# A minibinder for a bacterial nucleotidyltransferase, mutation by mutation

The surface that this binder covers on its target, a bacterial nucleotidyltransferase, runs from a helix bearing aromatic, aliphatic and acidic side chains, across a strand, to a largely hydrophobic patch of loops and short helices. The 65-residue minibinder meets it with its N-terminal loop and its first and third helices.

Target sequence: MFPQLIPYFRNQPVKRAYLFGSAARGEQTKDSDIDILVELDYEQGADFYQFLDMQEQLSALLNMTVDLVSANGLSPFIKPFIDQEKQLIYEKAA

Starting binder: DGYYTANDLRQIIREVRQAYGPNPEADTDELVRFIRRRYPDMSEEVARQVAEAYKRYLRLELAAQ

Co-folded model of the target and the binder:
Amino acid sequence: MFPQLIPYFRNQPVKRAYLFGSAARGEQTKDSDIDILVELDYEQGADFYQFLDMQEQLSALLNMTVDLVSANGLSPFIKPFIDQEKQLIYEKAA
Amino acid sequence: DGYYTANDLRQIIREVRQAYGPNPEADTDELVRFIRRRYPDMSEEVARQVAEAYKRYLRLELAAQ
């Protein structure tokens, strides 16, 4: 559980964020990478440069290695597998 | 493995700049084709984002000179 993520994402142009990979499967350790998937909110002015900066910001916030992926960067071949395991950790209020 | 992380894309932008050369007015469609030849798993949408980032970073470098 990563309570720092909610206020971080609230200040970002992100519609939804999910854990996937080992953290989503309950297999994480303190040394594990944290895999995060974001759906960017282009209607709120998301841009690609903000996304590029987020991975290092998240790594610093959690003091862990974070791998950050945008939903539009998933291939159609792997998207169903990630969709089956992912766990919602943030959703922007309507 | 079917996706590119934010840091992967930062590195790819640097590699495109080195390989394509310093041309901030390059045709974006040509850049997208260049990028997708080297990274065939990359979607056109993401490749276009990479192409635009290459052009923007190059312009910022030139303006700093």
């Amino acid at each position: 559980m990563f309570p720092q993520l909610i206020p971080y994402f609230r200040n970002q142009p992100v519609k939804r964020a999910y854990l996937f990979g080992s953290a989503a499967r309950g297999e994480q350790t303190k040394d594990s990478d944290i895999d995060i998937l974001v759906e960017l909110d282009y209607e709120q002015g998301a841009d690609f440069y903000q996304f590029l900066d987020m991975q290092e910001q998240l790594s610093a916030l959690l003091n862990m290695t974070v791998d950050l992926v945008s939903a539009n960067g998933l291939s159609p071949f792997i998207k169903p597998f990630i969709d089956q395991e992912k766990q919602l950790i943030y959703e922007k209020a309507a | 493995d079917g996706y590119y992380t934010a840091n992967d894309l930062r590195q790819i932008i640097r590699e495109v700049r080195q390989a394509y050369g310093p041309n901030p007015e390059a045709d974006t469609d040509e850049l997208v084709r260049f990028i997708r030849r080297r990274y065939p798993d990359m979607s056109e949408e993401v490749a276009r984002q990479v192409a635009e980032a290459y052009k923007r970073y190059l312009r910022l470098e030139l303006a700093a000179q």

Every structure described here, like every gain, loss or neutral effect, is a computational estimate rather than a measurement. Each step mutates the template, meaning the best design so far, and is compared with it.

## Step 1: p.Ile13Lys and p.Gln49Pro

Problem: Binder Ile13 grazes target Phe48 and Leu52, while binder Gln49 hydrogen-bonds to target Tyr42 and rests against Phe48. Do p.Ile13Lys and p.Gln49Pro together compromise predicted binding relative to the template?

Solution: Yes, severely. No reliable bound arrangement emerges, and the template stays. Proline probably disrupts the third helix, and lysine brings charge near hydrophobic side chains, but their effects cannot be separated.

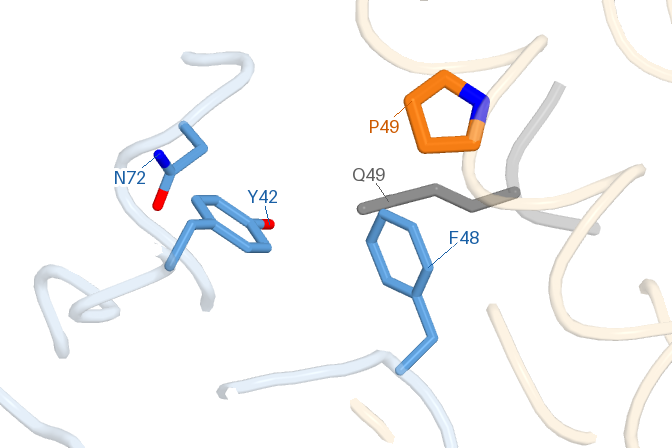
The p.Gln49Pro site with target Tyr42, Phe48 and Asn72; in close-ups the old side chain is gray, the new one orange and target residues blue. These views use one predicted model apiece and draw its polar contacts as dashes; the description keeps to bonds found in a majority of the models.

## Step 2: p.Glu52Lys

Problem: Binder Glu52, in the third helix, only brushes target Tyr49. Does p.Glu52Lys weaken the modelled interaction?

Solution: Yes, it weakens it greatly, leaving no dependable placement for the binder. So slight a contact does not explain this; the charge reversal may upset the binder's own electrostatics.

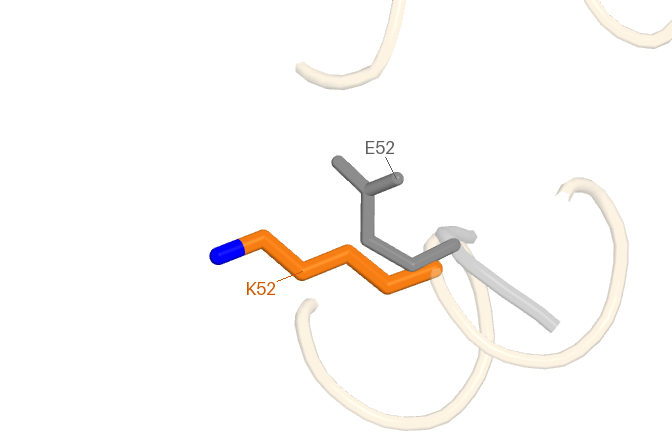
The p.Glu52Lys site, with no target residue near enough to draw.

## Step 3: p.Arg56Ile

Problem: Binder Arg56, in the third helix, lies against target Tyr49. With p.Arg56Ile, is predicted binding increased, decreased or unchanged?

Solution: Essentially unchanged, so the template keeps arginine. Isoleucine also meets target Tyr49, suggesting that its hydrocarbon can stand in for the aliphatic stem of arginine.

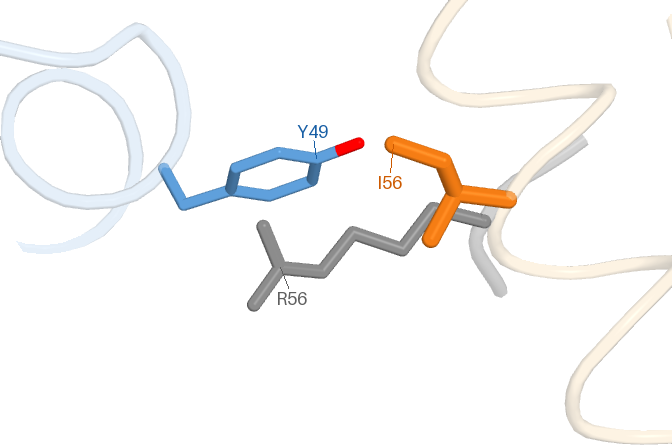
The p.Arg56Ile mutation beside target Tyr49.

## Step 4: p.Ala53Ser

Problem: Binder Ala53, in the third helix, nestles against target Phe48 and Tyr49. Does p.Ala53Ser tend to improve or spoil computed binding?

Solution: It tends to spoil it. Serine keeps only the Phe48 contact, binder Glu45 loses its hydrogen bond to target Asn72, and binder Arg56 leaves target Tyr49. A polar hydroxyl probably suits this aromatic patch less well than a plain methyl.

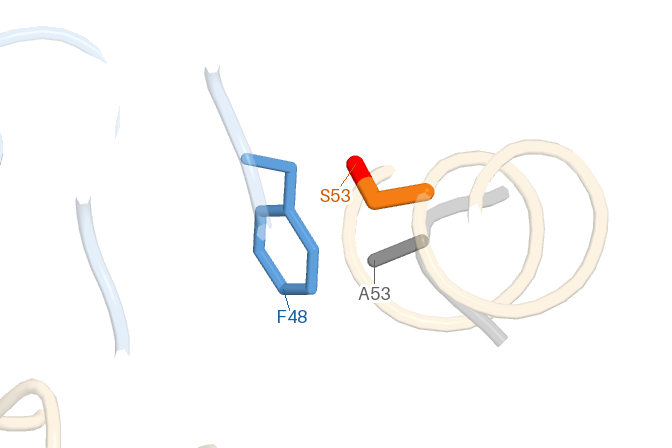
The p.Ala53Ser mutation with target Phe48, the old binder superimposed on the new pose.

## Step 5: p.Thr5Ile

Problem: Binder Thr5, just before the first helix, contacts Asp67 on the target's strand. Does p.Thr5Ile compromise predicted binding?

Solution: Yes, heavily, and no convincing complex forms in the model. Threonine's hydroxyl can cap the start of a helix and suits an acidic neighbor; isoleucine offers neither advantage, which may account for the loss.

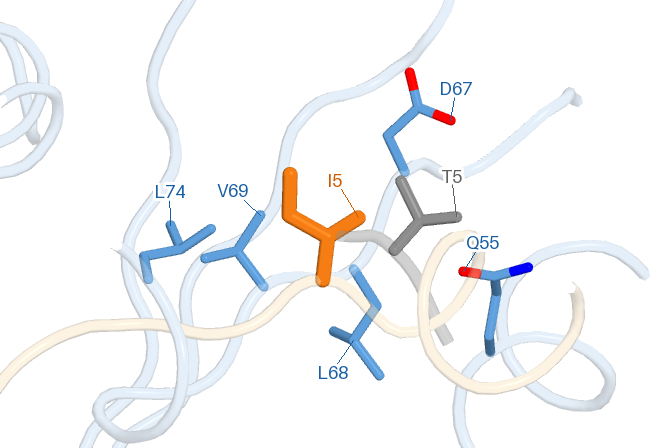
The p.Thr5Ile mutation among target Gln55, Asp67, Leu68, Val69 and Leu74.

## Step 6: p.Ala6Ile

Problem: Binder Ala6 opens the first helix amid target Phe51, Leu52, Gln55 and Leu68, its backbone hydrogen-bonding to Gln55 and to the Leu68 backbone. Does p.Ala6Ile weaken the predicted interaction?

Solution: Yes, drastically. The binder has no trustworthy position on the target. A bulky side chain likely cannot fit where the two backbones approach so closely.

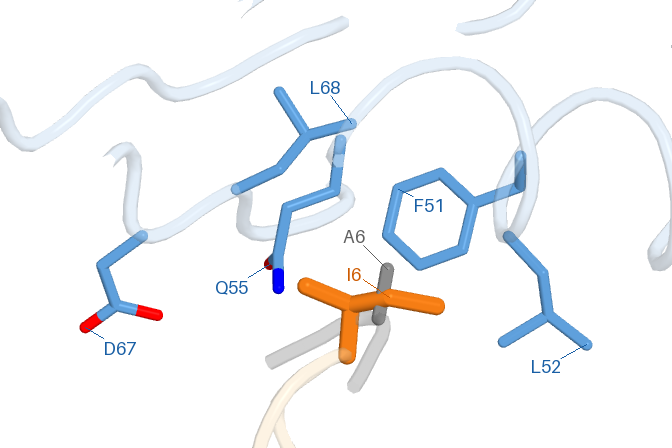
The p.Ala6Ile mutation with target Phe51, Leu52, Gln55, Asp67 and Leu68.

## Step 7: p.Tyr3Met and p.Arg10Glu

Problem: Binder Tyr3 sits among target Phe20, Val69, Leu74, Ile78 and Ile82. Binder Arg10 leans on target Leu52 and forms a salt bridge with Asp53. Do p.Tyr3Met and p.Arg10Glu leave computed binding increased, decreased or unchanged?

Solution: Sharply decreased, with no credible docking. Methionine removes a ring from a hydrophobic patch, and glutamate sets negative charge against an acidic helix. Either or both could be responsible.

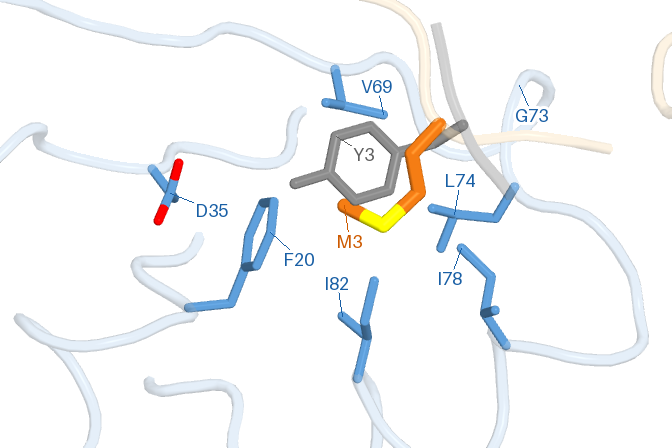
The p.Tyr3Met site, with the variant overlaid on the earlier pose, amid target residues including Phe20, Val69, Leu74, Ile78 and Ile82.

## Step 8: p.Ala6Asn

Problem: Binder Ala6 tucks its methyl between the target's helix and Leu68 on the strand. Is p.Ala6Asn expected to improve or spoil binding?

Solution: It is expected to spoil it badly, and the bound geometry becomes uncertain. Polar asparagine fares like nonpolar isoleucine, so size is the likely difficulty.

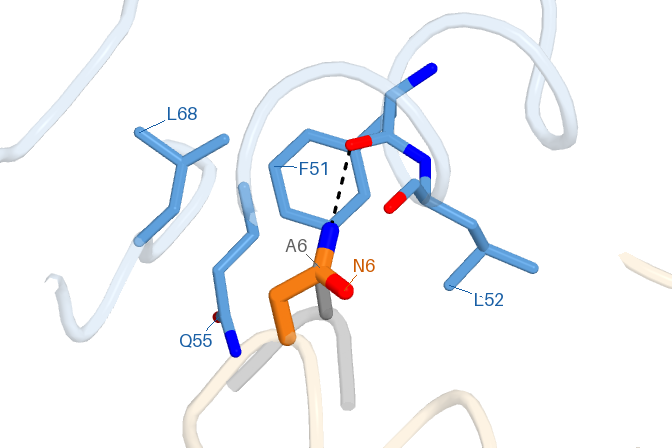
The p.Ala6Asn mutation with target Phe51, Leu52, Gln55 and Leu68.

## Step 9: p.Ala53Leu and p.Tyr57Leu

Problem: Binder Ala53 touches target Phe48 and Tyr49, and binder Tyr57, one turn along, also meets Tyr49. Do p.Ala53Leu and p.Tyr57Leu compromise modelled binding?

Solution: Yes, greatly; the binder cannot be placed with confidence. Leucine may overcrowd binder position 53, or the lost ring at 57 may matter. This step alone cannot say which.

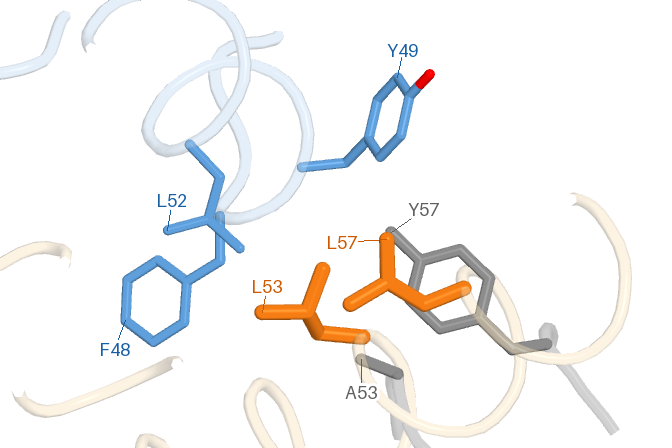
The p.Ala53Leu and p.Tyr57Leu mutations with target Phe48, Tyr49 and Leu52.

## Step 10: p.Asp1Pro and p.Val50Thr

Problem: Binder Asp1 skims target Ile78, and binder Val50, in the third helix, skims target Phe48. Do p.Asp1Pro and p.Val50Thr weaken the interaction?

Solution: No, the predicted interaction tightens greatly, and both mutations enter the template. The new residues still make only glancing contact. Elsewhere, binder Leu9 and Tyr57 reach target Leu52, and Tyr57 hydrogen-bonds to target Asp53, while binder Ala53 loses its contact with target Phe48. The helices may settle differently, but neither mutation can be credited alone.

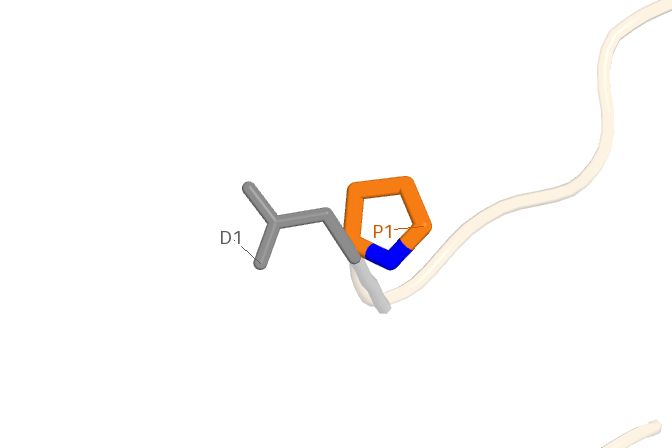
The p.Asp1Pro site, with no target residue close enough to show.

## Step 11: p.Leu58Ala

Problem: Binder Leu58, in the third helix, makes no lasting contact with the target. With p.Leu58Ala, is predicted binding increased, decreased or unchanged?

Solution: About unchanged, and leucine stays. Alanine likewise makes no persistent contact. Binder Tyr57 loses its hydrogen bond to target Asp53 and binder Leu60 parts from target Tyr49, suggesting that neither interaction is essential.

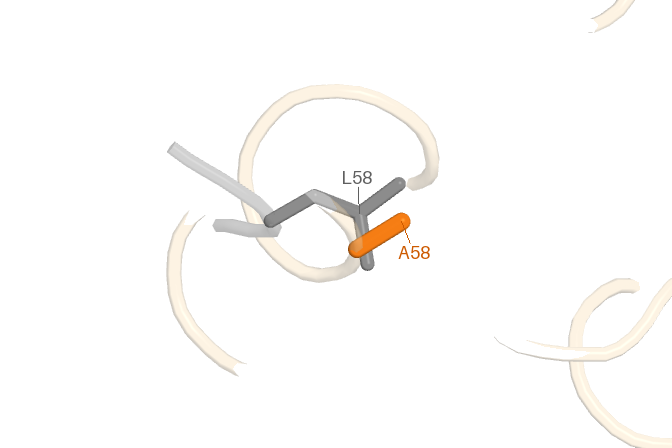
The p.Leu58Ala site, with no target residue within drawing range.

## Step 12: p.Leu9Ile

Problem: Binder Leu9, in the first helix, presses against target Phe48 and Leu52. Does p.Leu9Ile tend to improve or spoil computed binding?

Solution: It seems to do neither, so the template is retained. Isoleucine keeps both contacts, plausibly because it matches leucine in size and hydrophobicity. Binder Arg56 gains a hydrogen bond to target Tyr49 without evident benefit.

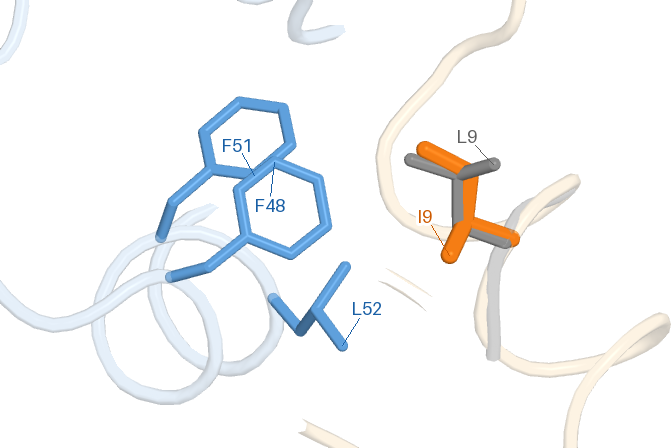
The p.Leu9Ile mutation with target Phe48, Phe51 and Leu52.

## Step 13: p.Gln49Glu

Problem: Binder Gln49 now hydrogen-bonds to target Tyr42 and Asn72 while lying on Phe48. Does p.Gln49Glu compromise predicted binding?

Solution: Yes, it compromises it. Glutamate makes the same contacts, so they do not explain the drop. Partly burying a charge beside an aromatic ring may cost more than burying a neutral amide.

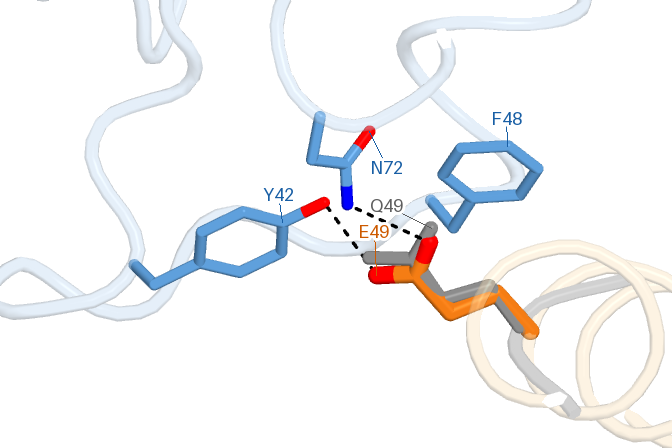
The p.Gln49Glu mutation with target Tyr42, Phe48 and Asn72.

## Step 14: p.Arg56Lys

Problem: In this template, binder Arg56 forms a salt bridge with target Asp47 and lies along Tyr49. Does p.Arg56Lys weaken the interaction?

Solution: No, the modelled interaction tightens, and Lys56 joins the template. Both contacts persist, leaving the cause unclear. The slimmer lysine may fit more comfortably while keeping a charge pairing that isoleucine cannot offer.

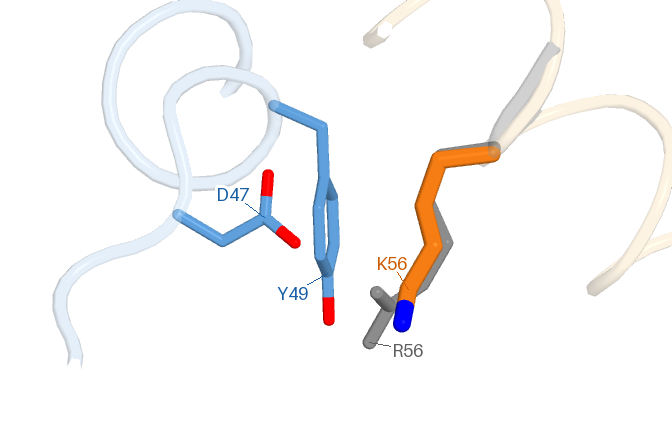
The p.Arg56Lys mutation with target Asp47 and Tyr49.

## Step 15: p.Leu9Ile

Problem: Binder Leu9 still contacts target Phe48 and Leu52. On the template carrying Lys56, does p.Leu9Ile leave predicted binding increased, decreased or unchanged?

Solution: Increased, and Ile9 is carried forward. It keeps both contacts, while binder Arg10 gains hydrogen bonds to target Gln55 and the Leu52 backbone and settles against Glu56. Binder Tyr3, Thr5 and Ala6 lose contact with target Ile82, Asp67 and Leu52, respectively. Since the same mutation is neutral in step 12, the benefit probably reflects a small repositioning that depends on the surrounding sequence.

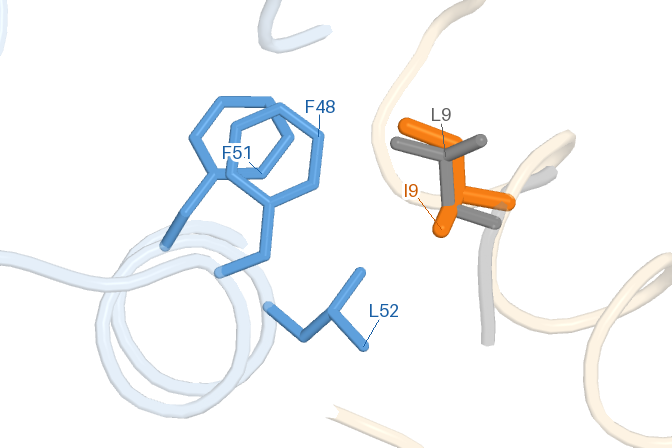
The p.Leu9Ile mutation beside target Phe48, Phe51 and Leu52.

## Step 16: p.Tyr3Glu and p.Glu45Leu

Problem: Binder Tyr3 rests on target Phe20, Val69 and Leu74, and binder Glu45 touches and hydrogen-bonds to target Asn72. Do p.Tyr3Glu and p.Glu45Leu tend to improve or spoil predicted binding?

Solution: They spoil it by a wide margin. Glu3 meets target Ile78 in place of tyrosine's partners, and Leu45 scarcely reaches target Asn72. Charge in a hydrophobic patch and a lost hydrogen bond may both contribute.

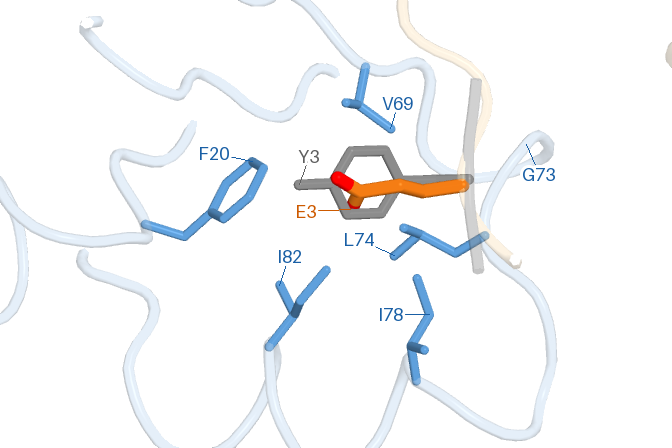
The p.Tyr3Glu site with target Phe20, Val69, Gly73, Leu74, Ile78 and Ile82.

## Step 17: p.Leu60Ala

Problem: Binder Leu60, late in the third helix, leans on target Tyr49. Does p.Leu60Ala compromise computed binding relative to the template?

Solution: No, it roughly matches the template, which keeps leucine. Alanine hardly reaches target Tyr49, so this peripheral contact appears to add little.

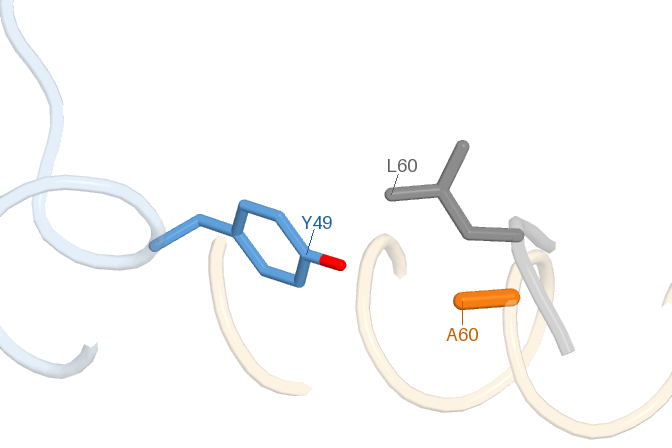
The p.Leu60Ala mutation with target Tyr49.

## Step 18: p.Tyr57Leu

Problem: Binder Tyr57 lies against target Tyr49 and Leu52. Does p.Tyr57Leu weaken the interaction?

Solution: No, the predicted interaction is essentially unaffected, and tyrosine stays. Leucine keeps only the contact with target Tyr49, which seems sufficient. This points to p.Ala53Leu as the likelier cause of the loss in step 9, although the templates differ.

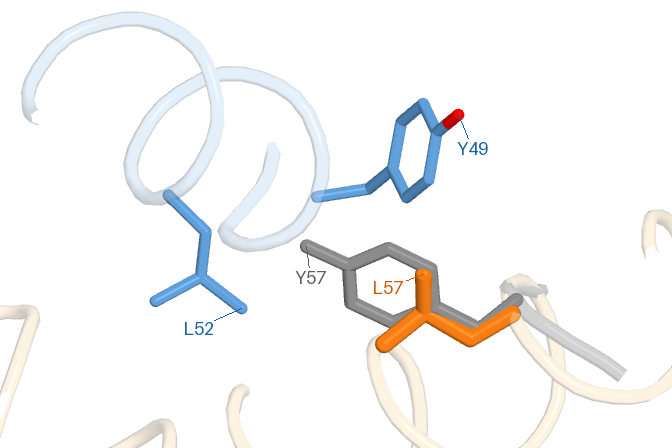
The p.Tyr57Leu mutation with target Tyr49 and Leu52.

## Step 19: p.Thr50Phe

Problem: Binder Thr50 makes only faint contact with target Phe48. With p.Thr50Phe, is modelled binding increased, decreased or unchanged?

Solution: Greatly decreased. Phenylalanine does press against target Phe48, but binder Tyr3 loses target Phe20, and binder Glu45 loses both its hydrogen bond and its packing with target Asn72. The large ring probably pushes the binder out of position.

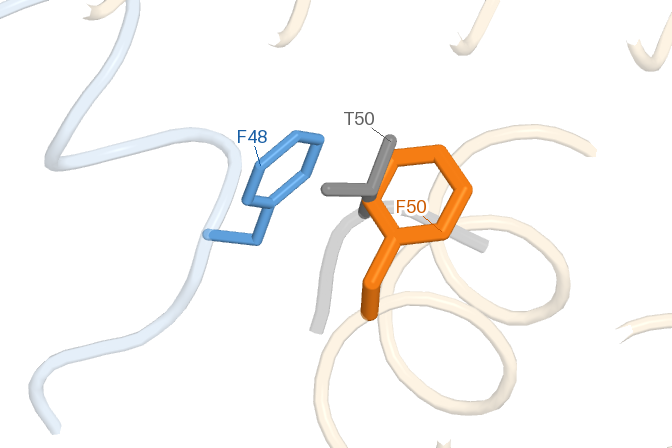
The p.Thr50Phe mutation with target Phe48.

## What this target wants from a binder

The best design carries p.Asp1Pro, p.Leu9Ile, p.Val50Thr and p.Arg56Lys. It is predicted to bind far better than the start, with a confidently modelled interface.

Final binder: PGYYTANDIRQIIREVRQAYGPNPEADTDELVRFIRRRYPDMSEEVARQTAEAYKKYLRLELAAQ

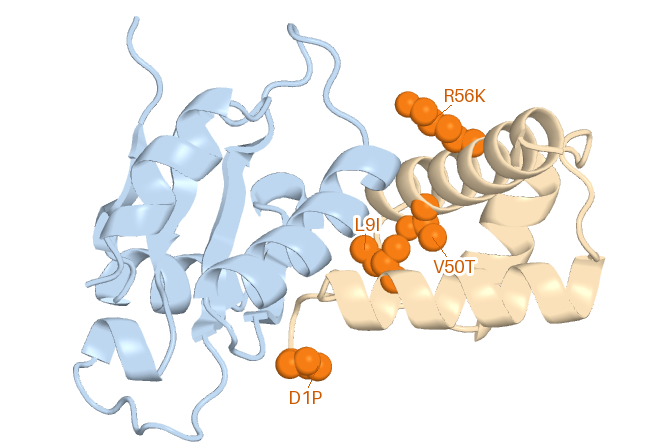
The whole final complex, with the target pale blue, the binder pale orange and side chains that differ from the start as orange spheres.

Near the binder's N-terminus, the predictions favor a close approach, with Gly2 and Ala6 making backbone hydrogen bonds to target Ser75 and Leu68. Position 6 should stay tiny, and position 5 does better with threonine than isoleucine. Aromatic Tyr3 covers target Phe20, Val69 and Leu74, and positive Arg10 pairs with target Glu56, though neither is tested alone. An aliphatic residue at binder position 9 spans target Phe48 and Leu52, with isoleucine preferred alongside Lys56.

Along the third helix, the predictions favor hydrogen-bonding side chains at 45 and 49 facing target Asn72, with neutral glutamine at 49 also reaching target Tyr42. They favor a small residue at binder position 50, alanine at 53 against target Phe48, and lysine at 56 beside target Asp47 and Tyr49. Binder positions 57, 58 and 60 each tolerate a smaller nonpolar side chain.

The predictions disfavor bulk at binder positions 6, 50 and probably 53, serine at 53, negative charge at 49 and lysine at 52. Less certainly, because the evidence comes from paired mutations, they also argue against proline within the third helix and charges facing the target's hydrophobic patches.